# Substitutions in a minibinder for a penicillin-binding C-terminal domain

A tyrosine, with its aromatic ring and hydrogen-bonding hydroxyl, stood out among the strand residues at the site examined here. The target was a penicillin-binding C-terminal domain-containing protein from Verrucomicrobiota, possibly just one domain of it, and the binder was a 76-residue helical miniprotein. All structures and binding outcomes were computer predictions, not measurements.

Target sequence: MDGLRANSPSRSEPHLPPPGSNLKRVEFCSVSGQLPSSFCPHRTESWFIPGISPITTCDVHREVLVDAATGLRVDQDDGTRVLRREVYEFWSSDLLALFDRAGVPRKLPPPFLPAIGNDFLARGGHPPKITLPANEMTLSQTSTNTAGIPLRAQTESGVRKLYWFADKTFLGMCDAHEVLCWKPTPGVYQLTALDDHGRSGSRSVTLR

Starting binder: SSEKEELKKAYKQMKMLLNALIEMKKTGKGDKKEKEELYEIYQEKKKDSKDLEKKYGPYFKKEYEEIEKLEKEVKQ

Predicted complex (target, then binder):
């Protein structure tokens, strides 16, 4: 194990000049110490020292969309709200607890706006976002229709099950990362995906 | 008016949950744990709606009665 940790890659080396010679001065994020992203508000210039200086871009400063009326975060601009783009620090819960105990608490990003007032059980987290089927689809491709059309949604990590509905009709359930197959008749339906945390997302589809 | 729409949506979701449980019972889909989890989601949604029901329940008497019927069917 120590042979693997003898820093084989990083031993390659001090072929670079001493500080104060032809080394390159670069900016670092004043908060994270990493290379700055476009979101970092404050930067400190210092020497870049290969093998010591960070090579990753700051992932602490992230831009969020904030609903101007409520001050709550949204995950995308759907055109229905007045939004502000604001930068917040994202720290792990362990580091936030440490900051609090050290007397230097950090300002947290705002919580998410409760998704689409139809999700009373949302405890923080996004409802499923339906990705299949397409908004309009023709059912006459019968060479694939012995299995039906696919229903799929993007979910939060930690969701295990999805429950599917067309209008008021229960279509079935599946594991969150899997596809449920549905054999509809032509029509216009409101599809709903409900996760096992009680969050739901809906989308209208037209099947011809 | 916003709270009234929230209650309407909550009743829609309660009906969806109960219909799923009825379908699972009819078809044999889902194991006992999955049925219990879904029923718990329904109960939490029902509990979270109590304050809105006090304010706006008279506007949704038909929905409430339908939910009561569906819940009885689930418990059979």
């Amino acid at each position: 194990m120590d042979g693997l940790r003898a820093n084989s890659p990083s031993r390659s080396e001090p072929h670079l000049p001493p500080p104060g010679s032809n080394l390159k001065r670069v900016e670092f994020c004043s908060v994270s110490g990493q290379l700055p992203s476009s979101f970092c508000p404050h930067r400190t210039e210092s020497w870049f020292i290969p093998g010591i200086s960070p090579i990753t871009t700051c992932d602490v400063h992230r831009e969020v969309l904030v609903d101007a009326a409520t001050g709550l975060r949204v995950d995308q601009d759907d055109g229905t709200r007045v939004l502000r783009r604001e930068v917040y620090e994202f720290w792990s819960s362990d580091l936030l607890a440490l900051f609090d105990r050290a007397g230097v608490p950090r300002k947290l990003p705002p919580p998410f706006l409760p998704a689409i007032g139809n999700d009373f059980l949302a405890r923080g987290g996004h409802p499923p976002k339906i990705t299949l089927p397409a908004n309009e689809m023709t059912l006459s491709q019968t060479s694939t229709n012995t299995a039906g059309i696919p229903l799929r949604a993007q979910t939060e990590s930690g969701v295990r099950k999805l429950y599917w509905f067309a209008d008021k009709t229960f279509l079935g359930m599946c594991d969150a990362h899997e596809v449920l197959c549905w054999k509809p008749t032509p029509g216009v339906y409101q599809l709903t995906a409900l996760d096992d945390h009680g969050r739901s997302g809906s989308r209208s589809v037209t099947l011809r | 008016s916003s709270e009234k729409e929230e209650l309407k949506k909550a009743y829609k979701q309660m009906k969806m949950l109960l219909n799923a449980l009825i379908e699972m019972k009819k078809t044999g889909k889902g194991d006992k744990k999955e049925k219990e989890e879904l029923y718990e989601i329904y109960q939490e949604k029902k509990k979270d709606s109590k304050d809105l029901e006090k304010k706006y329940g008279p506007y949704f008497k038909k929905e409430y009665e339908e939910i009561e019927k569906l819940e009885k069917e689930v418990k059979q």

Each step altered the incumbent, the best design up to that point. Residues numbered above 100 belong to the target, and all others to the binder.

## 1. Positions 23, 38 and 41

Glutamate 23 to proline in helix 1 accompanied leucine 38 to valine and isoleucine 41 to valine in helix 2. The starting binder could not be placed reliably, so their original contacts were unknown. The model suggested lower affinity than before, and the starting design stayed. Placement remained uncertain. Proline disrupts helices and valine favors them only weakly, which may have contributed.

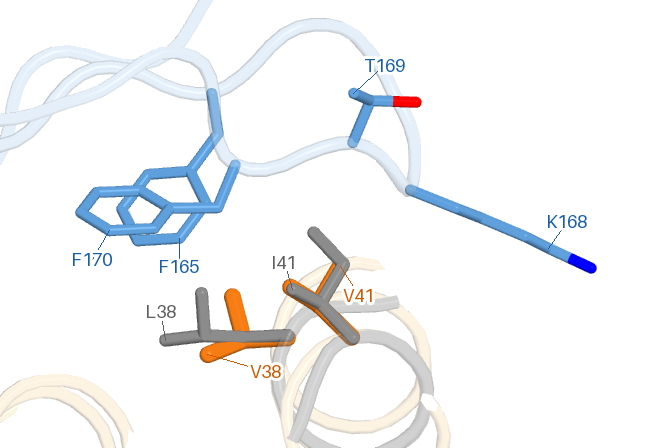
Isoleucine 41 to valine and leucine 38 to valine near target Phe165 and Phe170, with the old binder overlaid on the new pose (old side chains gray, new orange, target blue). Dashes in these pictures mark polar contacts in a single prediction; only those that persist from model to model count as bonds in the text.

## 2. Positions 20 and 29

Alanine 20 to isoleucine in helix 1 was paired with lysine 29 to isoleucine in the following loop. Neither had known partners. Against the incumbent, predicted binding was weaker, and both were dropped. The added hydrophobic bulk produced no credible complex, leaving no contacts to explain the decline.

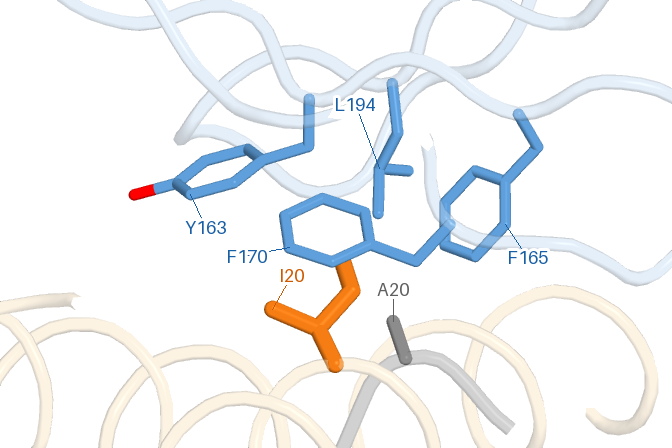
Alanine 20 to isoleucine, with target Tyr163, Phe165, Phe170 and Leu194.

## 3. Positions 16, 36 and 44

Methionine 16 to leucine in helix 1 came with glutamate 36 to aspartate and glutamate 44 to lysine in helix 2, again without known prior contacts. This variant seemed, in the model, to bind more strongly, and it became the incumbent.

A well-defined complex emerged. Leu16 rested against target Phe165 and Thr192, Lys44 grazed Asp119 and Phe120, and Asp36 had no consistent partner. Leucine is less flexible than methionine and may have seated better on the aromatic ring, while lysine removed a negative charge near Asp119. No substitution could be credited alone.

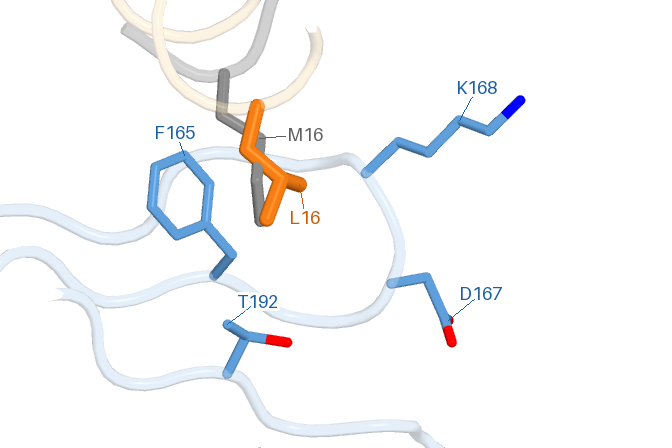
Methionine 16 to leucine, with target Phe165, Asp167, Lys168 and Thr192.

## 4. Positions 20, 34 and 41

The binder was changed by alanine 20 to valine, glutamate 34 to arginine and isoleucine 41 to alanine. Ala20 had lain against target Phe165 and Phe170, Glu34 against Met173, and Ile41 against Tyr163 and Asp196. A large predicted impairment followed, and the incumbent stood. The binding mode became uncertain. Valine may have crowded the phenylalanines, arginine repelled target Lys161, or alanine left a gap beside the tyrosine.

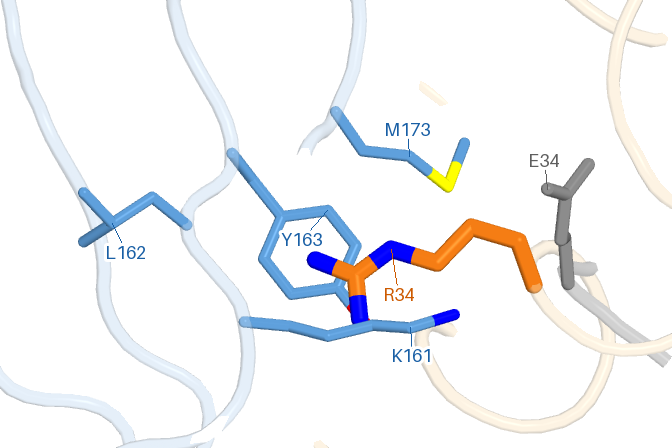
Glutamate 34 to arginine, overlaid on the earlier pose, with target Lys161, Tyr163 and Met173.

## 5. Positions 23, 45 and 48

This step combined glutamate 23 to tryptophan, lysine 45 to histidine and aspartate 48 to asparagine. Glu23 and Lys45 had touched target Phe170 and Gly198, respectively, each hydrogen-bonding to its partner's backbone. Asp48 had sat against the like-charged Asp119. The model suggested reduced affinity, so nothing was kept. No reliable placement remained. Disturbing the backbone hydrogen bonds perhaps outweighed any relief of charge repulsion.

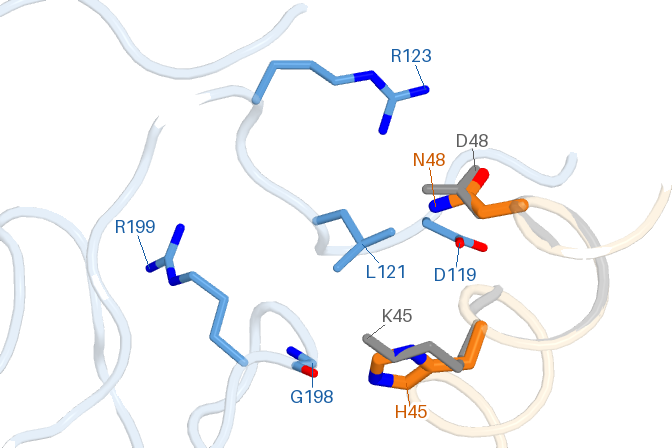
Aspartate 48 to asparagine and lysine 45 to histidine, overlaid on the earlier pose, with target Asp119, Arg123 and Gly198.

## 6. Positions 17, 34 and 41

Leucine 17 to glutamate joined glutamate 34 to phenylalanine and isoleucine 41 to valine. Leu17, in helix 1, had met target Leu194, Glu34 had met Met173, and Ile41 had met Tyr163 and Asp196. Compared with the incumbent, computed binding was much weaker, and the variant was discarded. The model could not settle on a complex. Placing a carboxylate against the nonpolar Leu194 was one plausible cost.

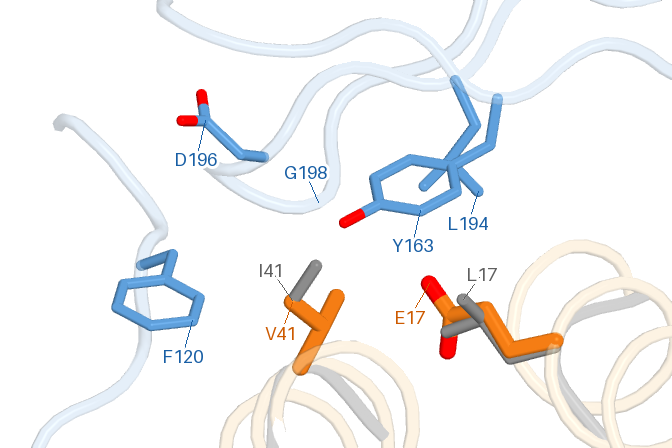
Isoleucine 41 to valine and leucine 17 to glutamate, overlaid on the earlier pose, with target Tyr163, Leu194 and Asp196.

## 7. Positions 16 and 38

Leucine 16 to isoleucine was tried with leucine 38 to alanine. Leu16 had covered target Phe165 and Thr192, and Leu38 had leaned on Tyr163. The variant appeared far less strongly bound in the prediction and was set aside. Its position on the target was unresolved. Isoleucine branches closer to the backbone than leucine, and alanine has little reach, so both aromatic contacts may have suffered.

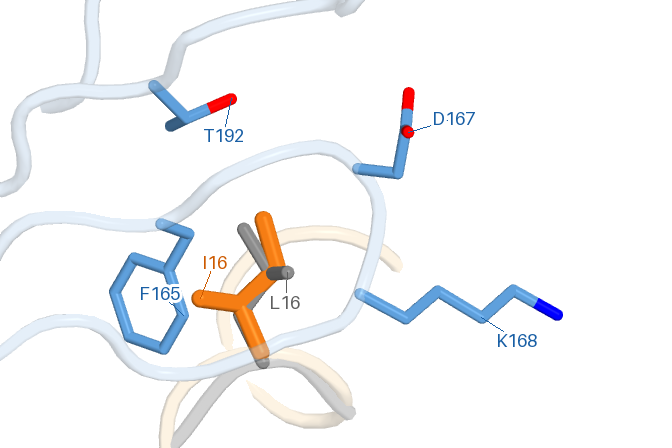
Leucine 16 to isoleucine, overlaid on the earlier pose, with target Phe165 and Thr192.

## 8. Positions 20 and 41

The binder received alanine 20 to methionine, at the contact with target Phe165 and Phe170, and isoleucine 41 to lysine, at the contact with Tyr163 and Asp196. Predicted binding was severely impaired, and neither was retained. No dependable complex formed. Methionine probably needed more room than was available, and any attraction between lysine and Asp196 evidently failed to compensate.

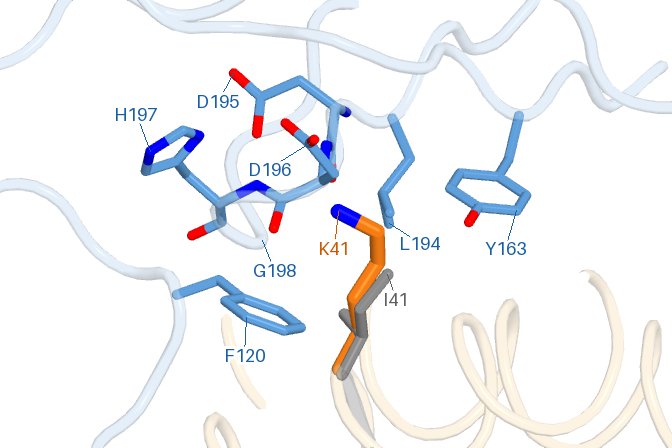
Isoleucine 41 to lysine, overlaid on the earlier pose, with target Tyr163, Leu194 and Asp196.

## 9. Positions 12, 16 and 38

Lysine 12 to glutamine, leucine 16 to alanine and leucine 38 to methionine were made together. Lys12, in helix 1, had only brushed target Gln190, whereas Leu16 had engaged Phe165 and Thr192, and Leu38 had engaged Tyr163. The model put affinity far lower, leaving the incumbent in place. Docking became ambiguous. Giving up both leucines seemed a likelier cause than altering the peripheral lysine.

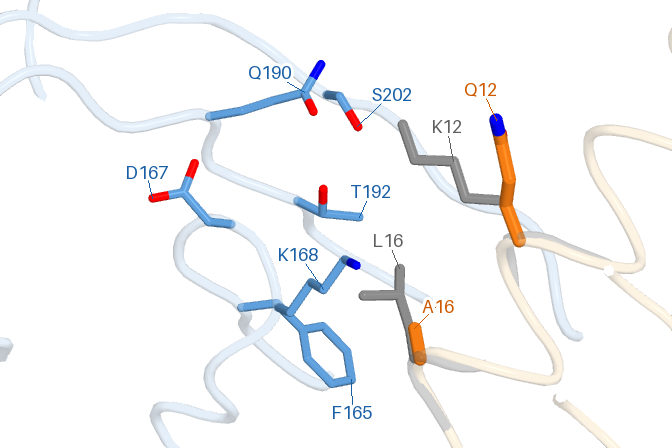
Leucine 16 to alanine and lysine 12 to glutamine, overlaid on the earlier pose, with target Phe165, Gln190 and Thr192.

## 10. Positions 20, 37 and 47

Alanine 20 to glutamate came with two helix 2 substitutions, glutamate 37 to threonine and lysine 47 to alanine. Ala20 had nestled against target Phe165 and Phe170. Glu37 had lightly touched Lys161 and Tyr163, and Lys47 had skimmed Asp119. Relative to the incumbent, modelled binding was far weaker, and all were rejected. No clear pose survived. A larger, charged residue likely suited the phenylalanines poorly, and the other substitutions removed potentially favorable charges.

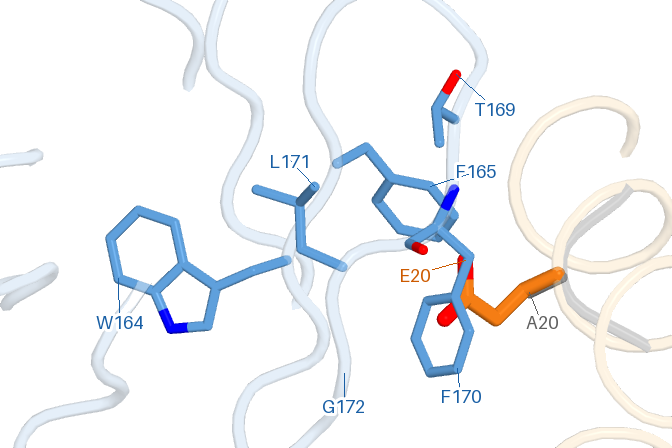
Alanine 20 to glutamate, overlaid on the earlier pose, with target Phe165 and Phe170.

## 11. Positions 17 and 34

Leucine 17 to phenylalanine altered the contact with target Leu194, and glutamate 34 to lysine altered that with Met173. The variant was predicted to bind much less strongly and went no further. Its placement was doubtful. A rigid ring may have fitted badly against Leu194, while lysine, like arginine earlier, put positive charge near target Lys161.

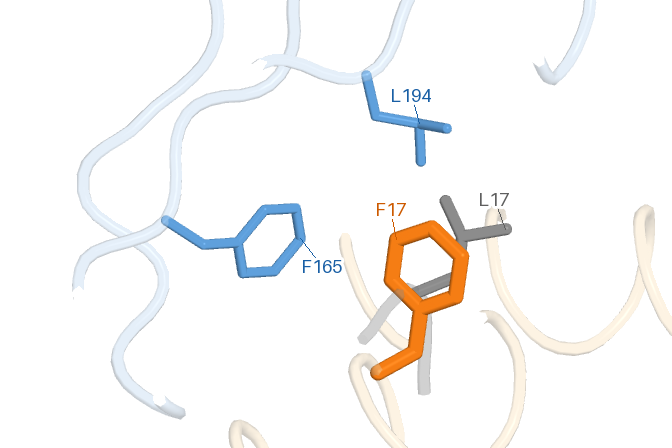
Leucine 17 to phenylalanine, with target Phe165 and Leu194.

## 12. Positions 16 and 17

The binder was changed by leucine 16 to serine and leucine 17 to valine. Leu16 had contacted target Phe165 and Thr192, and Leu17 had contacted Leu194. The computed result was impairment, so the incumbent remained.

The binder shifted on the target. Ser16 only grazed Gly198 and Ser200, and Val17 only grazed Leu194 and Gly198. Binder Glu37 gained a hydrogen bond to target Tyr163, but Gln13 lost its bond to Ser200, and Lys33 approached the like-charged Lys161. The shorter side chains apparently could not hold helix 1 in place.

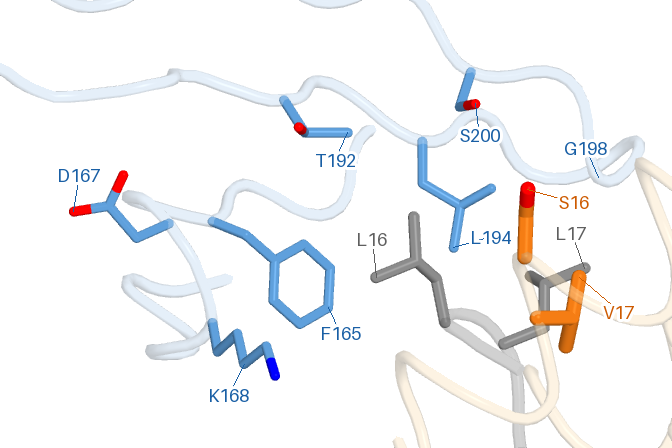
Leucine 16 to serine and leucine 17 to valine, with target Phe165, Thr192, Leu194, Gly198 and Ser200.

## 13. Positions 38 and 48

Leucine 38 to tryptophan was paired with aspartate 48 to histidine. The old residues had adjoined target Tyr163 and Asp119, respectively. The model suggested a steep fall in affinity, and the pair was abandoned. The complex lost definition. Tryptophan may have been too bulky beside the tyrosine, and removing the acid next to Asp119 again failed to rescue a variant.

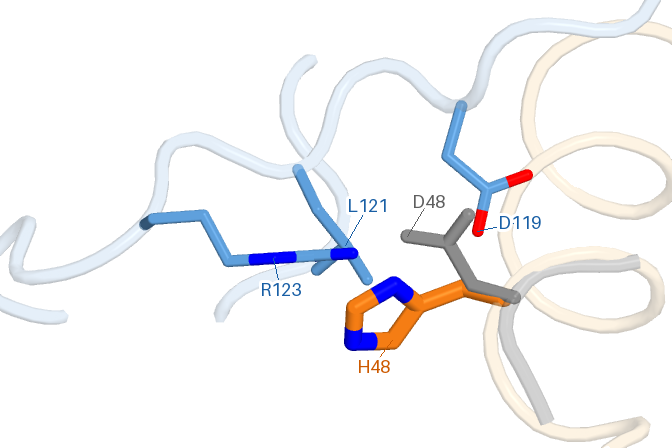
Aspartate 48 to histidine, overlaid on the earlier pose, with target Asp119, Leu121 and Arg123.

## 14. Positions 24 and 38

Methionine 24 to histidine in helix 1 accompanied leucine 38 to valine. Met24 had lain across target Phe170 and Met173, and Leu38 against Tyr163. Beside the incumbent, expected binding was much weaker, and both were dropped. No trustworthy arrangement was found. A polar ring and a shortened side chain probably covered this hydrophobic surface less well.

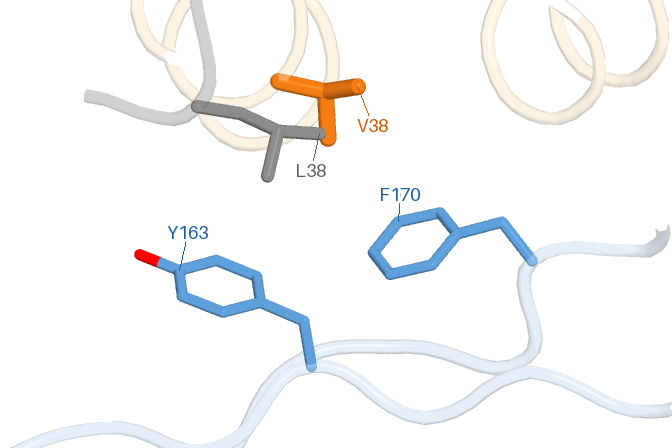
Leucine 38 to valine, with target Tyr163 and Phe170.

## 15. Positions 2 and 17

Serine 2 to arginine, at the start of helix 1, came with leucine 17 to methionine. Ser2 had lacked a lasting target partner, and Leu17 had touched Leu194. In the model, this variant seemed to bind far more strongly, and it became the incumbent.

Arg2 also stayed clear of the target, while Met17 kept the Leu194 contact, so the partners alone did not explain the gain. Methionine's long, flexible, nonpolar chain may have adapted to Leu194 better than the other residues tried, although its effect was not isolated.

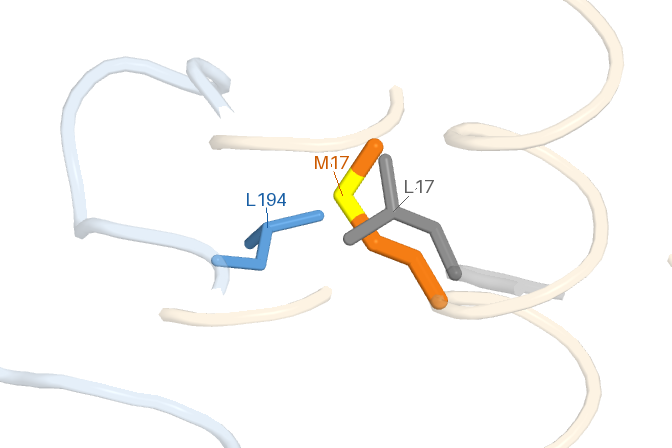
Leucine 17 to methionine, with target Leu194.

## 16. Positions 38 and 44

The binder underwent leucine 38 to phenylalanine and lysine 44 to glutamate. Leu38 had abutted target Tyr163, while Lys44 no longer had a persistent partner. A major predicted impairment followed, and the incumbent was kept. The pose became unreliable. Phenylalanine may have been the wrong shape beside the tyrosine, or the restored glutamate may have been repelled by target Asp119.

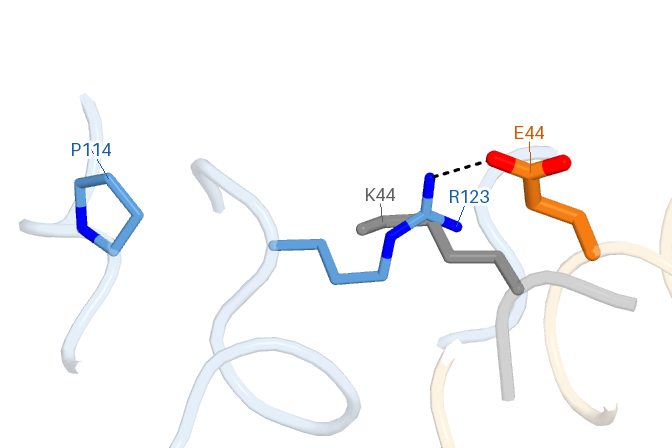
Lysine 44 to glutamate, with target Pro114 and Arg123.

## 17. Positions 9 and 41

Lysine 9 to glutamate in helix 1 was combined with isoleucine 41 to valine. Lys9 had brushed target Ser200, and Ile41 had spanned Tyr163 and Asp196. The model suggested lower affinity, and neither was adopted.

Glu9 still brushed Ser200, but Val41 retained only Asp196, and binder Glu37 lost a salt bridge with target Lys161. Being a carbon shorter, valine apparently could not reach the tyrosine, which may have loosened helix 2.

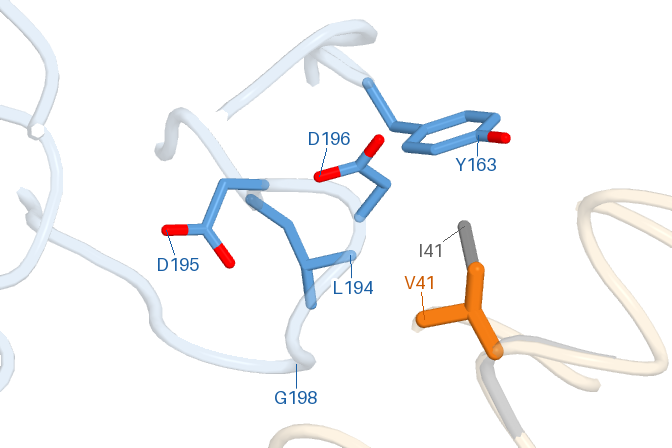
Isoleucine 41 to valine, with the old binder overlaid on the new pose, and target Tyr163, Leu194 and Asp196.

## 18. Positions 12 and 15

Lysine 12 to glutamate and lysine 15 to aspartate reversed charges on helix 1. Lys12 had skimmed target Gln190, and Lys15 had made no regular contact. Against the incumbent, predicted binding was stronger, and both were carried forward.

Glu12 had no stable partner, but Asp15 settled against target Lys168, a loop residue, and formed a salt bridge. That pairing was the likeliest explanation, though the lower positive charge overall may also have helped.

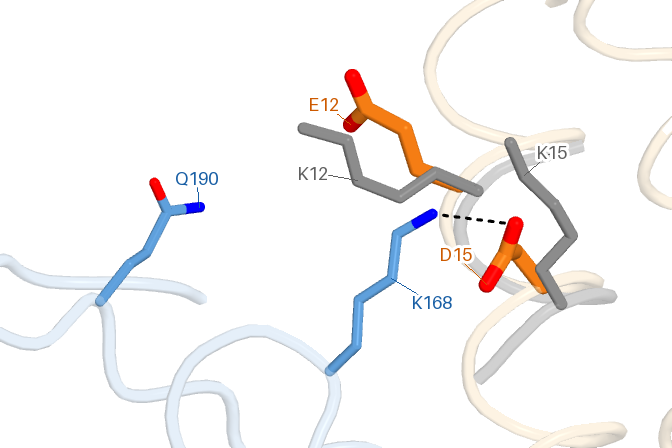
Lysine 15 to aspartate and lysine 12 to glutamate, with target Lys168 and Gln190.

## The resulting design

The step 18 variant was the best overall, with a confidently modelled interface and far stronger predicted binding than the starting design. It carried Arg2, Glu12, Asp15, Leu16, Met17, Asp36 and Lys44.

Final binder: SREKEELKKAYEQMDLMLNALIEMKKTGKGDKKEKDELYEIYQKKKKDSKDLEKKYGPYFKKEYEEIEKLEKEVKQ

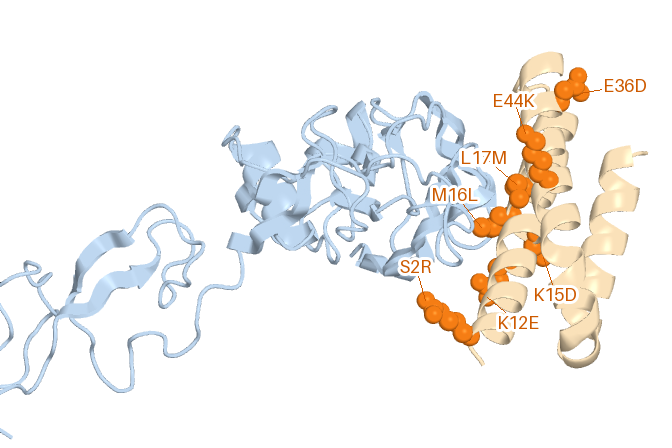
The whole final complex, with the target pale blue, the binder pale orange and side chains differing from the start as orange spheres.

## What the predictions favored

The predictions favored closely fitted nonpolar side chains over the target's strands. From helix 1, Leu16 met Phe165 and Thr192, Met17 met Leu194, the small Ala20 met Phe165 and Phe170, and Met24 met Phe170 and Met173. From helix 2, Leu38 and Ile41 covered Tyr163.

Polar contacts surrounded this center. Binder acids paired with target lysines, Asp15 with Lys168 and both Glu34 and Glu37 with Lys161. Gln13 hydrogen-bonded to target Ser200, Lys9 and Lys45 bonded to the backbones of Ser200 and Gly198, and Glu23 lay against Phe170.

Because substitutions always came in groups, individual preferences remained inferences. The predictions disfavored variants that enlarged Ala20, replaced Leu16 or Leu38, shortened Ile41, put charge at 17 or 41, put an aromatic ring at 17, or exchanged Glu34 for a basic residue. They favored a snug, mostly aliphatic center, bordered by acids facing the target's lysines.